Nanobody variants against an OmpR/PhoB-type domain-containing protein

The target is an OmpR/PhoB-type domain-containing protein from Rhodanobacteraceae.

Target sequence: MPRSELDEHWFYQCDDIIVDPHAHRLERAGRDRPLEPKAYAVLLTLLEQAGDVVDKTTLLDTAWGHRHVTPGVLAHAISQLRQALGDSALHPRYIATVHTIGYRFIGKVHRRPRFAPAWLRAPGDALIRP

Starting nanobody (the binder, numbered sequentially rather than by an antibody scheme): QVQLQESGGGLVQAGGSLRLSCTTSGFTSNSATHSWFRQAPGEEREFVGAIKAVFGDIDYADSVKGRFTISRDNAKNTFYLQMNSLKTEDTAVYYCAKKVPRKRGGVIKPKDYWGQGTQVTVSS

This is the structural model for those sequences.
Amino acid sequence: MPRSELDEHWFYQCDDIIVDPHAHRLERAGRDRPLEPKAYAVLLTLLEQAGDVVDKTTLLDTAWGHRHVTPGVLAHAISQLRQALGDSALHPRYIATVHTIGYRFIGKVHRRPRFAPAWLRAPGDALIRP
Amino acid sequence: QVQLQESGGGLVQAGGSLRLSCTTSGFTSNSATHSWFRQAPGEEREFVGAIKAVFGDIDYADSVKGRFTISRDNAKNTFYLQMNSLKTEDTAVYYCAKKVPRKRGGVIKPKDYWGQGTQVTVSS
Repeated sequence: MPRSELDEHWFYQCDDIIVDPHAHRLERAGRDRPLEPKAYAVLLTLLEQAGDVVDKTTLLDTAWGHRHVTPGVLAHAISQLRQALGDSALHPRYIATVHTIGYRFIGKVHRRPRFAPAWLRAPGDALIRP
Repeated sequence: QVQLQESGGGLVQAGGSLRLSCTTSGFTSNSATHSWFRQAPGEEREFVGAIKAVFGDIDYADSVKGRFTISRDNAKNTFYLQMNSLKTEDTAVYYCAKKVPRKRGGVIKPKDYWGQGTQVTVSS
């Protein structure tokens, strides 16, 4: 039985990167890093599948859905993500290009409950209280 | 295994309303998309609207904007299509669908799951 996705509040953490899917917020080094909504959707897909290569079609489908878009929209979104994460395409710490196939999130990702005790609070985020 | 079951179809007069339900089971994902499609006889299957699992971002086809509303009840694993101000051209079989990322051959690729459809008939 799938769990209710609206009844849980959690976030992703990788190094000093905090991604809150419910608040649509990306923080790095304690600072909010604004993203276009489609870039945010790409990031969330990569984080849910961290460690695995996600093909371009999956990323286009999840972020742009049934709209007809040019192939460049994904590349633009990845570029925006790399800049927000302080990442590099040539020497990636977080988003690796897998040429001709897609992209892979290569950082070590932890999924944390939003209502964690005070000793589990994310740096630079609002307090997460039970 | 993902399963989808539509219900709530029927006969309704133009200008009327109808609510379709789609009950899902077997898989959850932040990247999953739940969609409604429809197909009239002799026509290609047409996108109606979609909602994303985590954020509730909703997209509608232009032909139904302002008349149709997608919503969900996560406690019941059910997605709804509320259809108002129905027109005869809305007559079709309505399908719910779920698109999920799934690992195949070492790569995460899209996988589509479809319900069997429910008939909506709008009489003049």

Every structure and every effect on binding described here comes from computation, not from experiment.

1. Q: With the starting binder as the reference, what do Phe55Gly in CDR2 and Lys99His in CDR3 do together? A: Computed binding goes down sharply. In the reference, binder Phe55 rests against target His24 and Tyr40, and binder Lys99 forms a salt bridge with target Asp61. The variant cannot be placed reliably on the target. Losing the aromatic ring or the dependable positive charge could be responsible, but the pair does not separate them.

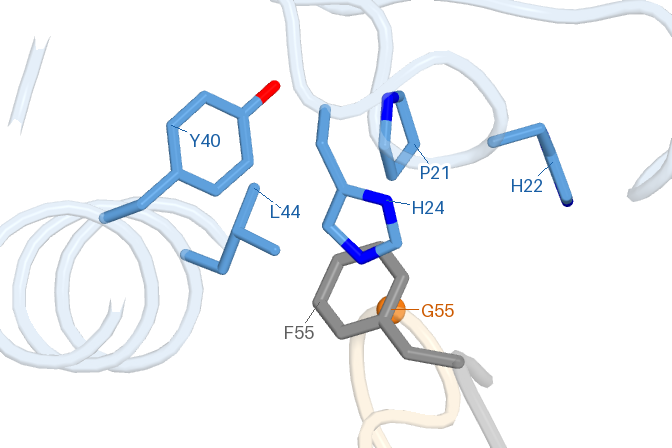
Phe55Gly near target His24, Tyr40 and Leu44, with the old side chain gray, the new one orange and target residues blue. These views use one predicted model apiece and draw its polar contacts as dashes; the text goes by what most predictions agree on, which may be fewer bonds.

2. Q: How does Lys99Arg compare with the reference? A: Predicted binding is essentially unchanged. Arginine, like lysine, lies against target Asp61 and forms a salt bridge with it, which suggests that either long, positive side chain serves here. The reference keeps lysine.

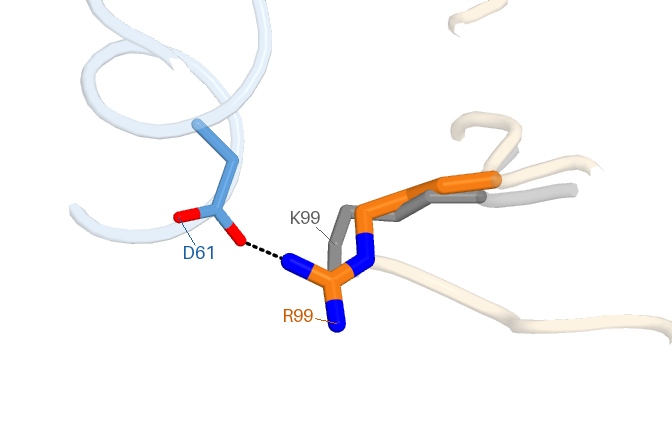
Lys99Arg beside target Asp61.

3. Q: What follows from pairing Ser31His in CDR1 with Phe55Leu? A: The modelled interface improves, and this design becomes the reference. Binder Ser31 hydrogen-bonds to target Thr45 and Glu48 and touches Thr62; histidine packs against Thr45 and Glu48 and keeps a hydrogen bond to the latter. At binder position 55, contact shifts from target His24 and Tyr40 to the nonpolar Pro37 and Ala41. Binder Val54 also reaches target Ala41, and binder Lys52 meets target Gly65. Neither substitution can be credited alone.

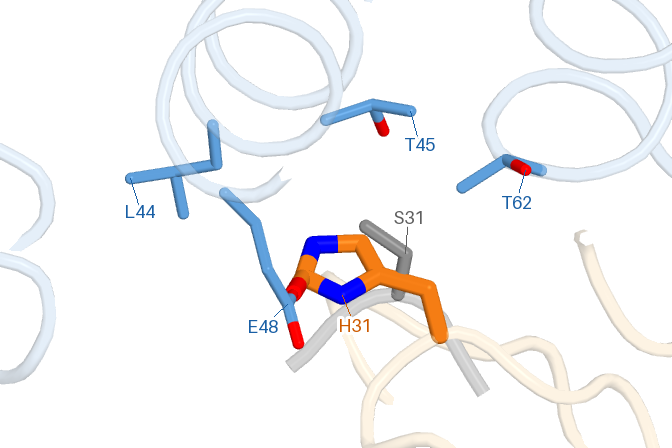
Ser31His with target Leu44, Thr45, Glu48 and Thr62.

4. Q: What is the effect of Asp57Arg in CDR2? A: It is predicted to be severely damaging. Binder Asp57 forms a salt bridge with target Lys38, whereas arginine only leans on target Pro37. The likely cause is the exchange of an attractive charge pair for a positive group near a lysine. An added contact between binder Leu55 and target Tyr40 does not compensate.

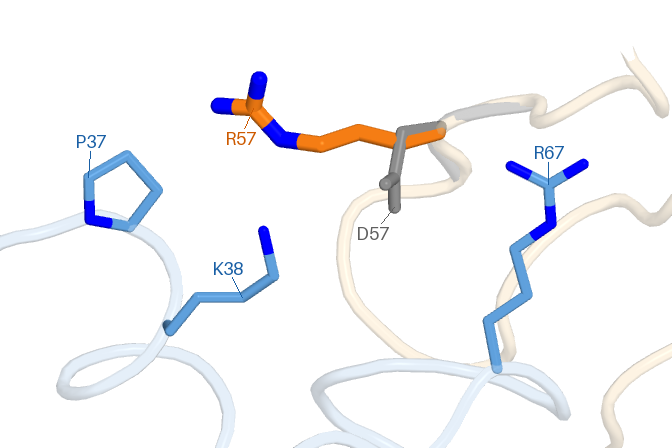
Asp57Arg near target Pro37, Lys38 and Arg67.

5. Q: How does a design with Asp59Tyr in CDR2 and Ile108Asn in CDR3 fare? A: Predicted binding is greatly reduced. In the reference, binder Asp59 makes a salt bridge with target Arg67. Binder Ile108 lies against target Gln49, Asp52, Val53 and Val54, with backbone hydrogen bonds to Val53, Asp55 and Thr58. The variant has no trustworthy bound arrangement, so its contacts are unknown. Polar asparagine may suit the valines poorly, but the missing charge could also matter.

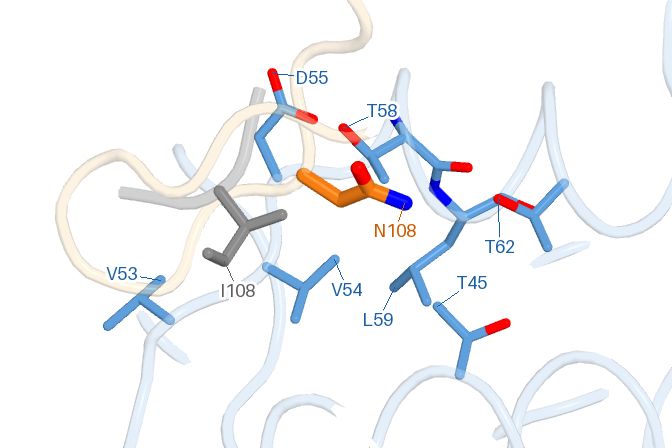
Ile108Asn, overlaid on the earlier design's pose, near target Val53, Val54, Asp55 and Thr58.

6. Q: What does Leu55Ala do? A: Computed binding goes down. Binder Leu55 covers target Pro37 and Ala41, while alanine only grazes target His24. A methyl group is probably too short to reach this nonpolar patch, a reading consistent with the glycine-containing design. Leucine stays.

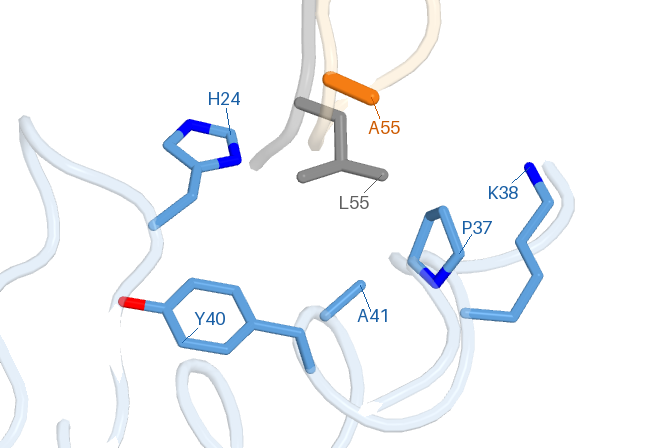
Leu55Ala with target His24, Pro37, Tyr40 and Ala41.

7. Q: What happens with Phe27Leu in CDR1? A: The substitution is predicted to be tolerated, without gain. Neither side chain holds a lasting contact with the target. Binder Lys52 loses touch with target Gly65 at no evident cost, and the reference is retained.

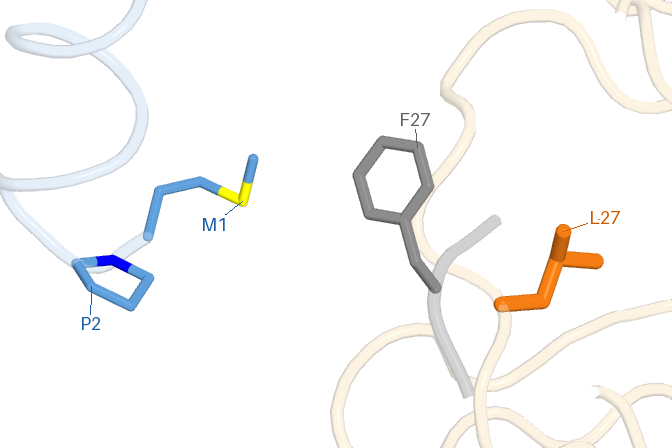
Phe27Leu with target Met1 and Pro2.

8. Q: And Phe27Met at the same position? A: Predicted binding stays about level. Methionine likewise makes no persistent target contact, so the choice among these hydrophobic residues seems to matter little to the interface. Binder Phe27 remains.

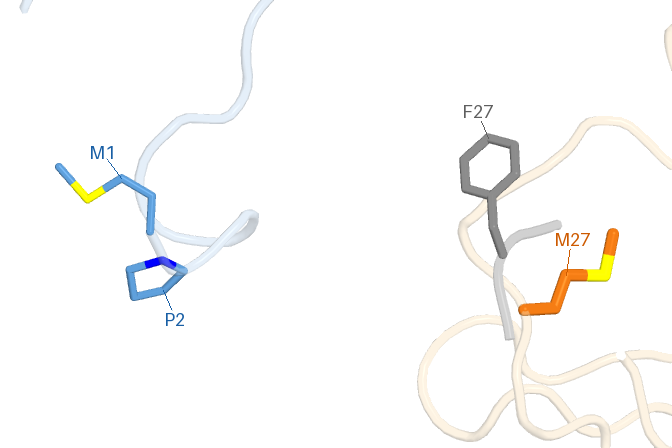
Phe27Met with target Met1 and Pro2.

9. Q: How does His31Val in CDR1 affect the design? A: Computed binding goes up, making this the new reference. Valine gives up histidine's hydrogen bond to target Glu48, still touches Thr45 and Glu48, and adds Leu44 and Thr62. A compact, branched side chain plausibly fits the leucine and the threonine methyl groups better. Changes elsewhere may contribute: binder Val54 gains a backbone hydrogen bond to target His24, and binder Lys52 moves from target Gly65 to Ala63, away from the like-charged Arg67.

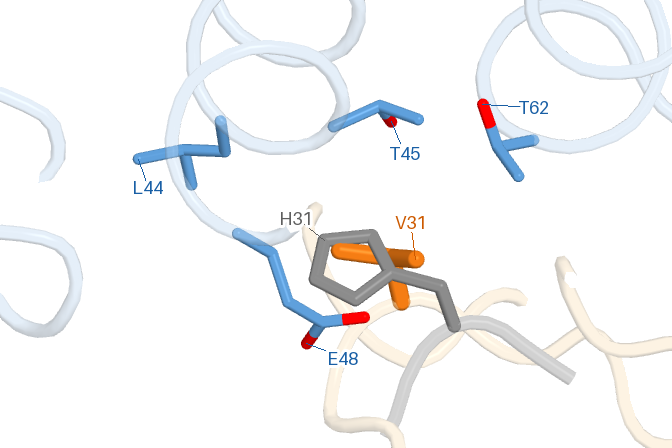
His31Val among target Leu44, Thr45, Glu48 and Thr62.

10. Q: What comes of Asn30Tyr, next door in CDR1? A: The modelled interface is about as good as before. Tyrosine keeps the backbone hydrogen bond to target Glu48 and adds packing with Trp10, Tyr12, Pro21 and His22. However, binder Val31, Val54 and Leu55 lose their respective contacts with target Glu48, Ala41 and Pro37. The gains and losses may cancel, and the substitution is not kept.

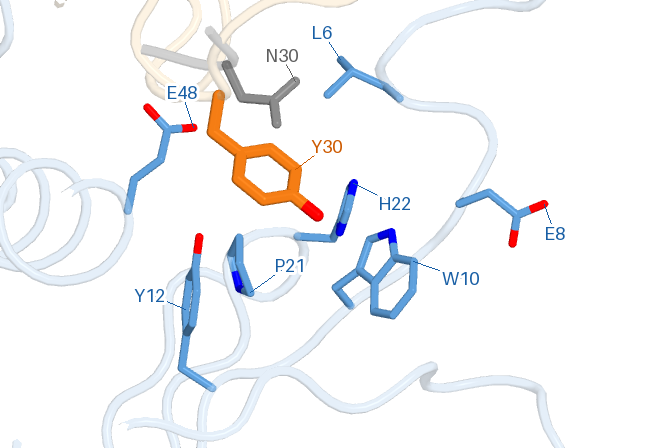
Asn30Tyr near target Trp10, Tyr12, Pro21, His22 and Glu48.

11. Q: What is the result of Ser29Tyr in CDR1? A: The modelled interface deteriorates. Binder Ser29 hydrogen-bonds to target Glu48, but tyrosine finds no steady partner, presumably because its hydroxyl sits too far from the backbone to take serine's place. Binder Lys52 also loses contact with target Ala63.

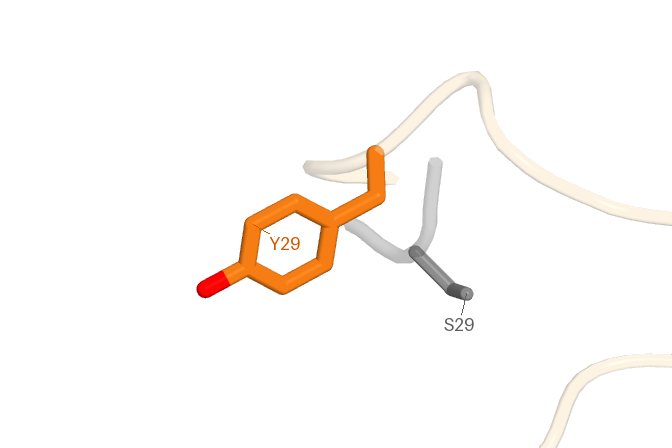
Ser29Tyr, with the old binder overlaid on the new pose and no target residue close enough to draw.

12. Q: How does Pro101Leu in CDR3 compare? A: Computed binding drops steeply. Both residues sit against target Gln49 and Thr58, so the local contacts do not explain it. The losses lie elsewhere: the hydrogen bond from binder Ser29 to target Glu48, and the packing of binder Val31 and Lys52 against target Thr45 and Ala63, although binder Leu55 gains target His24. Proline's rigid ring may hold CDR3 in a shape that lets the other loops seat properly.

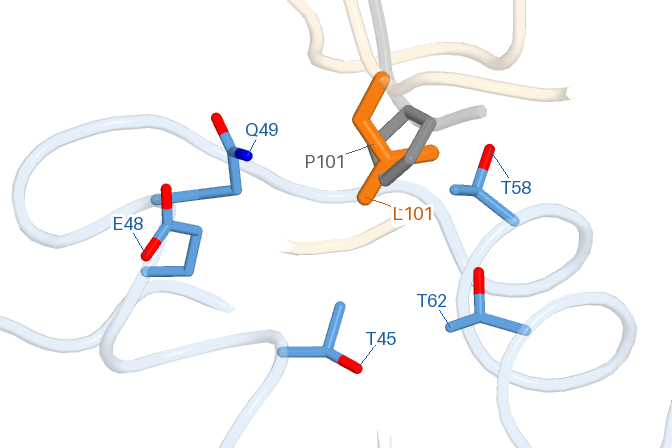
Pro101Leu with target Thr45, Gln49, Thr58 and Thr62.

13. Q: What does the charge reversal Lys52Glu in CDR2 do? A: It is predicted to be tolerated but is not carried forward. Binder Lys52 packs against target Ala63 and Trp64, close to the like-charged Lys38, whereas glutamate just brushes Ala63. Binder Thr33 gains a hydrogen bond to the backbone of target Asp61, and binder Leu55 reaches target Lys38. These additions and the relief of repulsion may offset the lost packing.

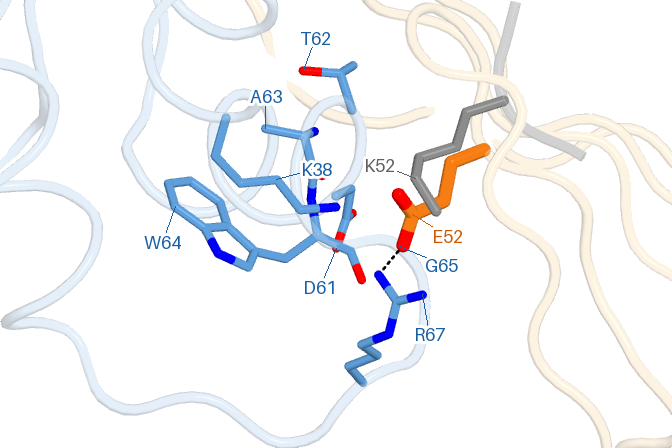
Lys52Glu near target Lys38, Asp61, Ala63 and Trp64.

14. Q: What about the shorter acid, Lys52Asp? A: Predicted binding is again about the same. Aspartate makes only glancing contact with target Lys38 and Ala63, and binder Leu55 again meets target Lys38. Neither acid forms a salt bridge with that lysine, which may be why reversing the charge brings no gain. The reference keeps Lys52.

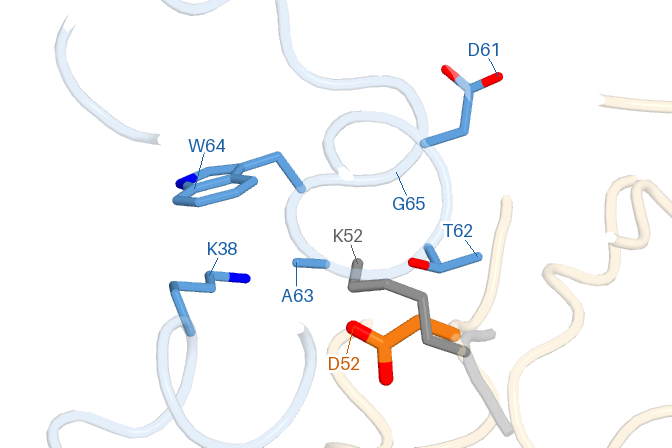
Lys52Asp near target Lys38, Ala63 and Trp64.

15. Q: How does Asn30Ile in CDR1 fare? A: It is predicted to be advantageous, and the design becomes the reference. Isoleucine preserves the backbone hydrogen bond to target Glu48 and adds packing against Trp10, Tyr12, Leu44 and Glu48. As with tyrosine, binder Val31 and Val54 lose touch with target Glu48 and Ala41. Unlike tyrosine, isoleucine reaches target Leu44, suggesting that a smaller, branched side chain settles better into this hydrophobic patch.

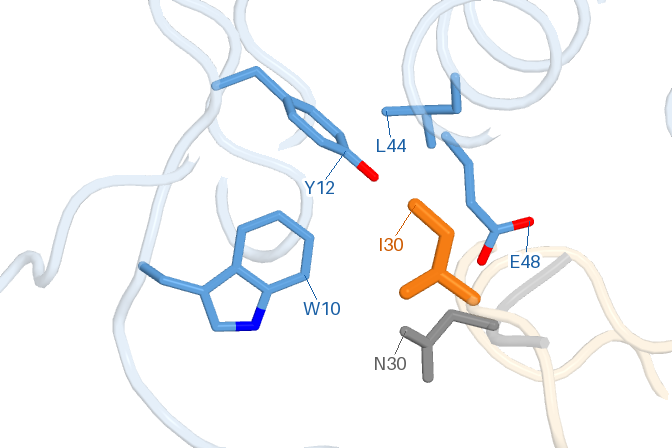
Asn30Ile among target Trp10, Tyr12, Leu44 and Glu48.

16. Q: What is the effect of Ile58Thr in CDR2? A: Computed binding hardly moves. Neither residue engages the target consistently, which probably explains why added polarity makes little difference. Isoleucine is retained.

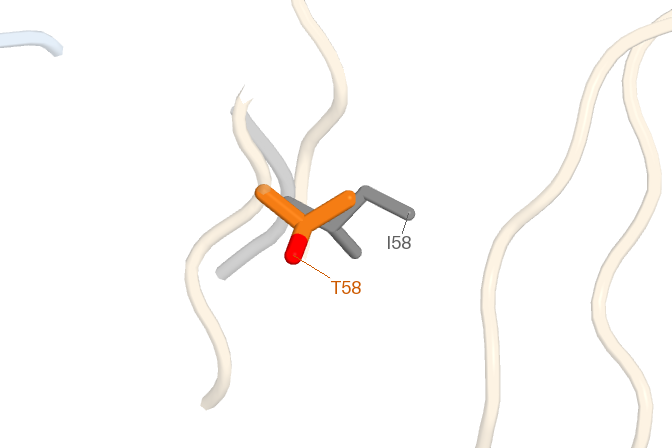
Ile58Thr, with no target residue near enough to be drawn.

17. Q: What do Asp59Gly and Ile108Met do together? A: The modelled interface deteriorates badly. In this reference, binder Asp59 only skims target His66, as does glycine. Methionine keeps isoleucine's packing with target Gln49, Asp52, Val53 and Val54, along with the backbone hydrogen bonds. The contacts therefore do not explain the result. Glycine could loosen CDR2, or unbranched methionine could fit less snugly, but neither is tested alone.

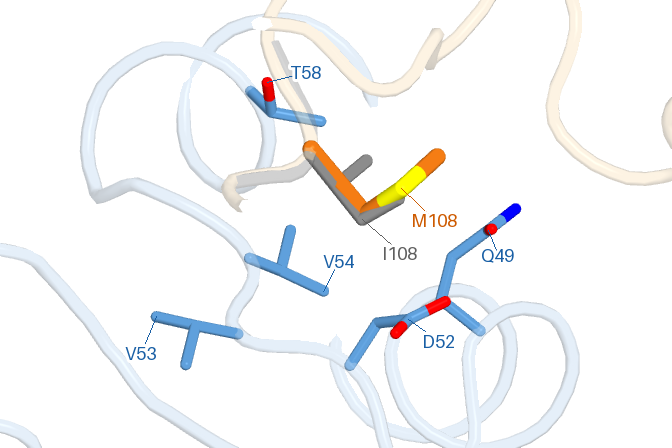
Ile108Met with target Gln49, Asp52, Val53, Val54 and Thr58.

18. Q: What follows from Ser29Arg combined with Asp59Thr? A: Predicted binding is reduced. Arginine lies against target Glu48 without serine's hydrogen bond, and forms no salt bridge despite its charge. Binder position 59 trades a faint contact with target His66 for one with Arg67, and binder Val31 regains target Glu48. The lost hydrogen bond echoes Ser29Tyr and is a plausible cause, although threonine may contribute.

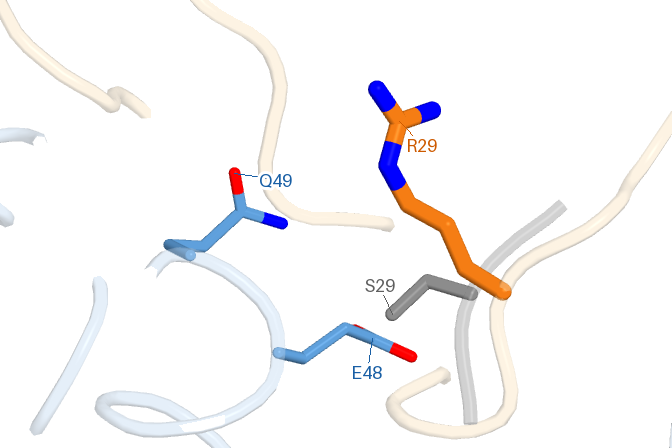
Ser29Arg beside target Glu48 and Gln49.

The best design overall is design 15, which carries Asn30Ile, Ser31Val (by way of histidine) and Phe55Leu. Its predicted binding is greatly improved over the starting nanobody, and its interface is modelled with confidence.

Final sequence: QVQLQESGGGLVQAGGSLRLSCTTSGFTSIVATHSWFRQAPGEEREFVGAIKAVLGDIDYADSVKGRFTISRDNAKNTFYLQMNSLKTEDTAVYYCAKKVPRKRGGVIKPKDYWGQGTQVTVSS

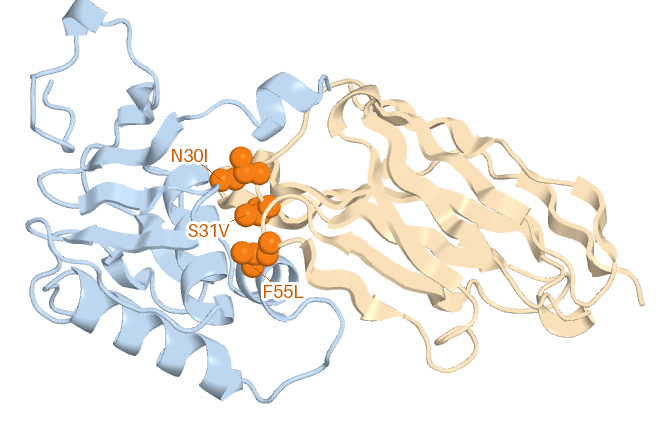
The whole final complex, with the target pale blue, the binder pale orange and the side chains that differ from the start as orange spheres.

In CDR1, the predictions favor branched aliphatic side chains: binder Ile30 against target Trp10, Tyr12 and Leu44, and binder Val31 against target Leu44, Thr45 and Thr62. Beside them, they favor a small hydrogen-bonding serine at position 29, facing target Glu48. In CDR2, they favor a nonpolar residue larger than alanine at 55, where leucine meets target Tyr40 and Ala41, and a negative charge at 57 to pair with target Lys38.

CDR3 keeps its starting sequence. Binder Ile108 pairs its backbone with target Val53 and Asp55, while binder Pro101, Val107 and Pro110 supply packing. Binder Lys99, Lys103 and Lys109 face target Asp61, Asp52 and Asp55 respectively, and arginine serves about equally at 99. The roles of positions 103, 107, 109 and 110 rest on modelled contacts alone.

The predictions argue against a positive charge at binder position 57, bulk at 29, a very short side chain at 55 and leucine in place of Pro101. Positions 59 and 108 call for caution, since every design altering them has lower computed binding, though neither is changed alone. Positions 27, 52 and 58 accept the substitutions tried, with no predicted benefit.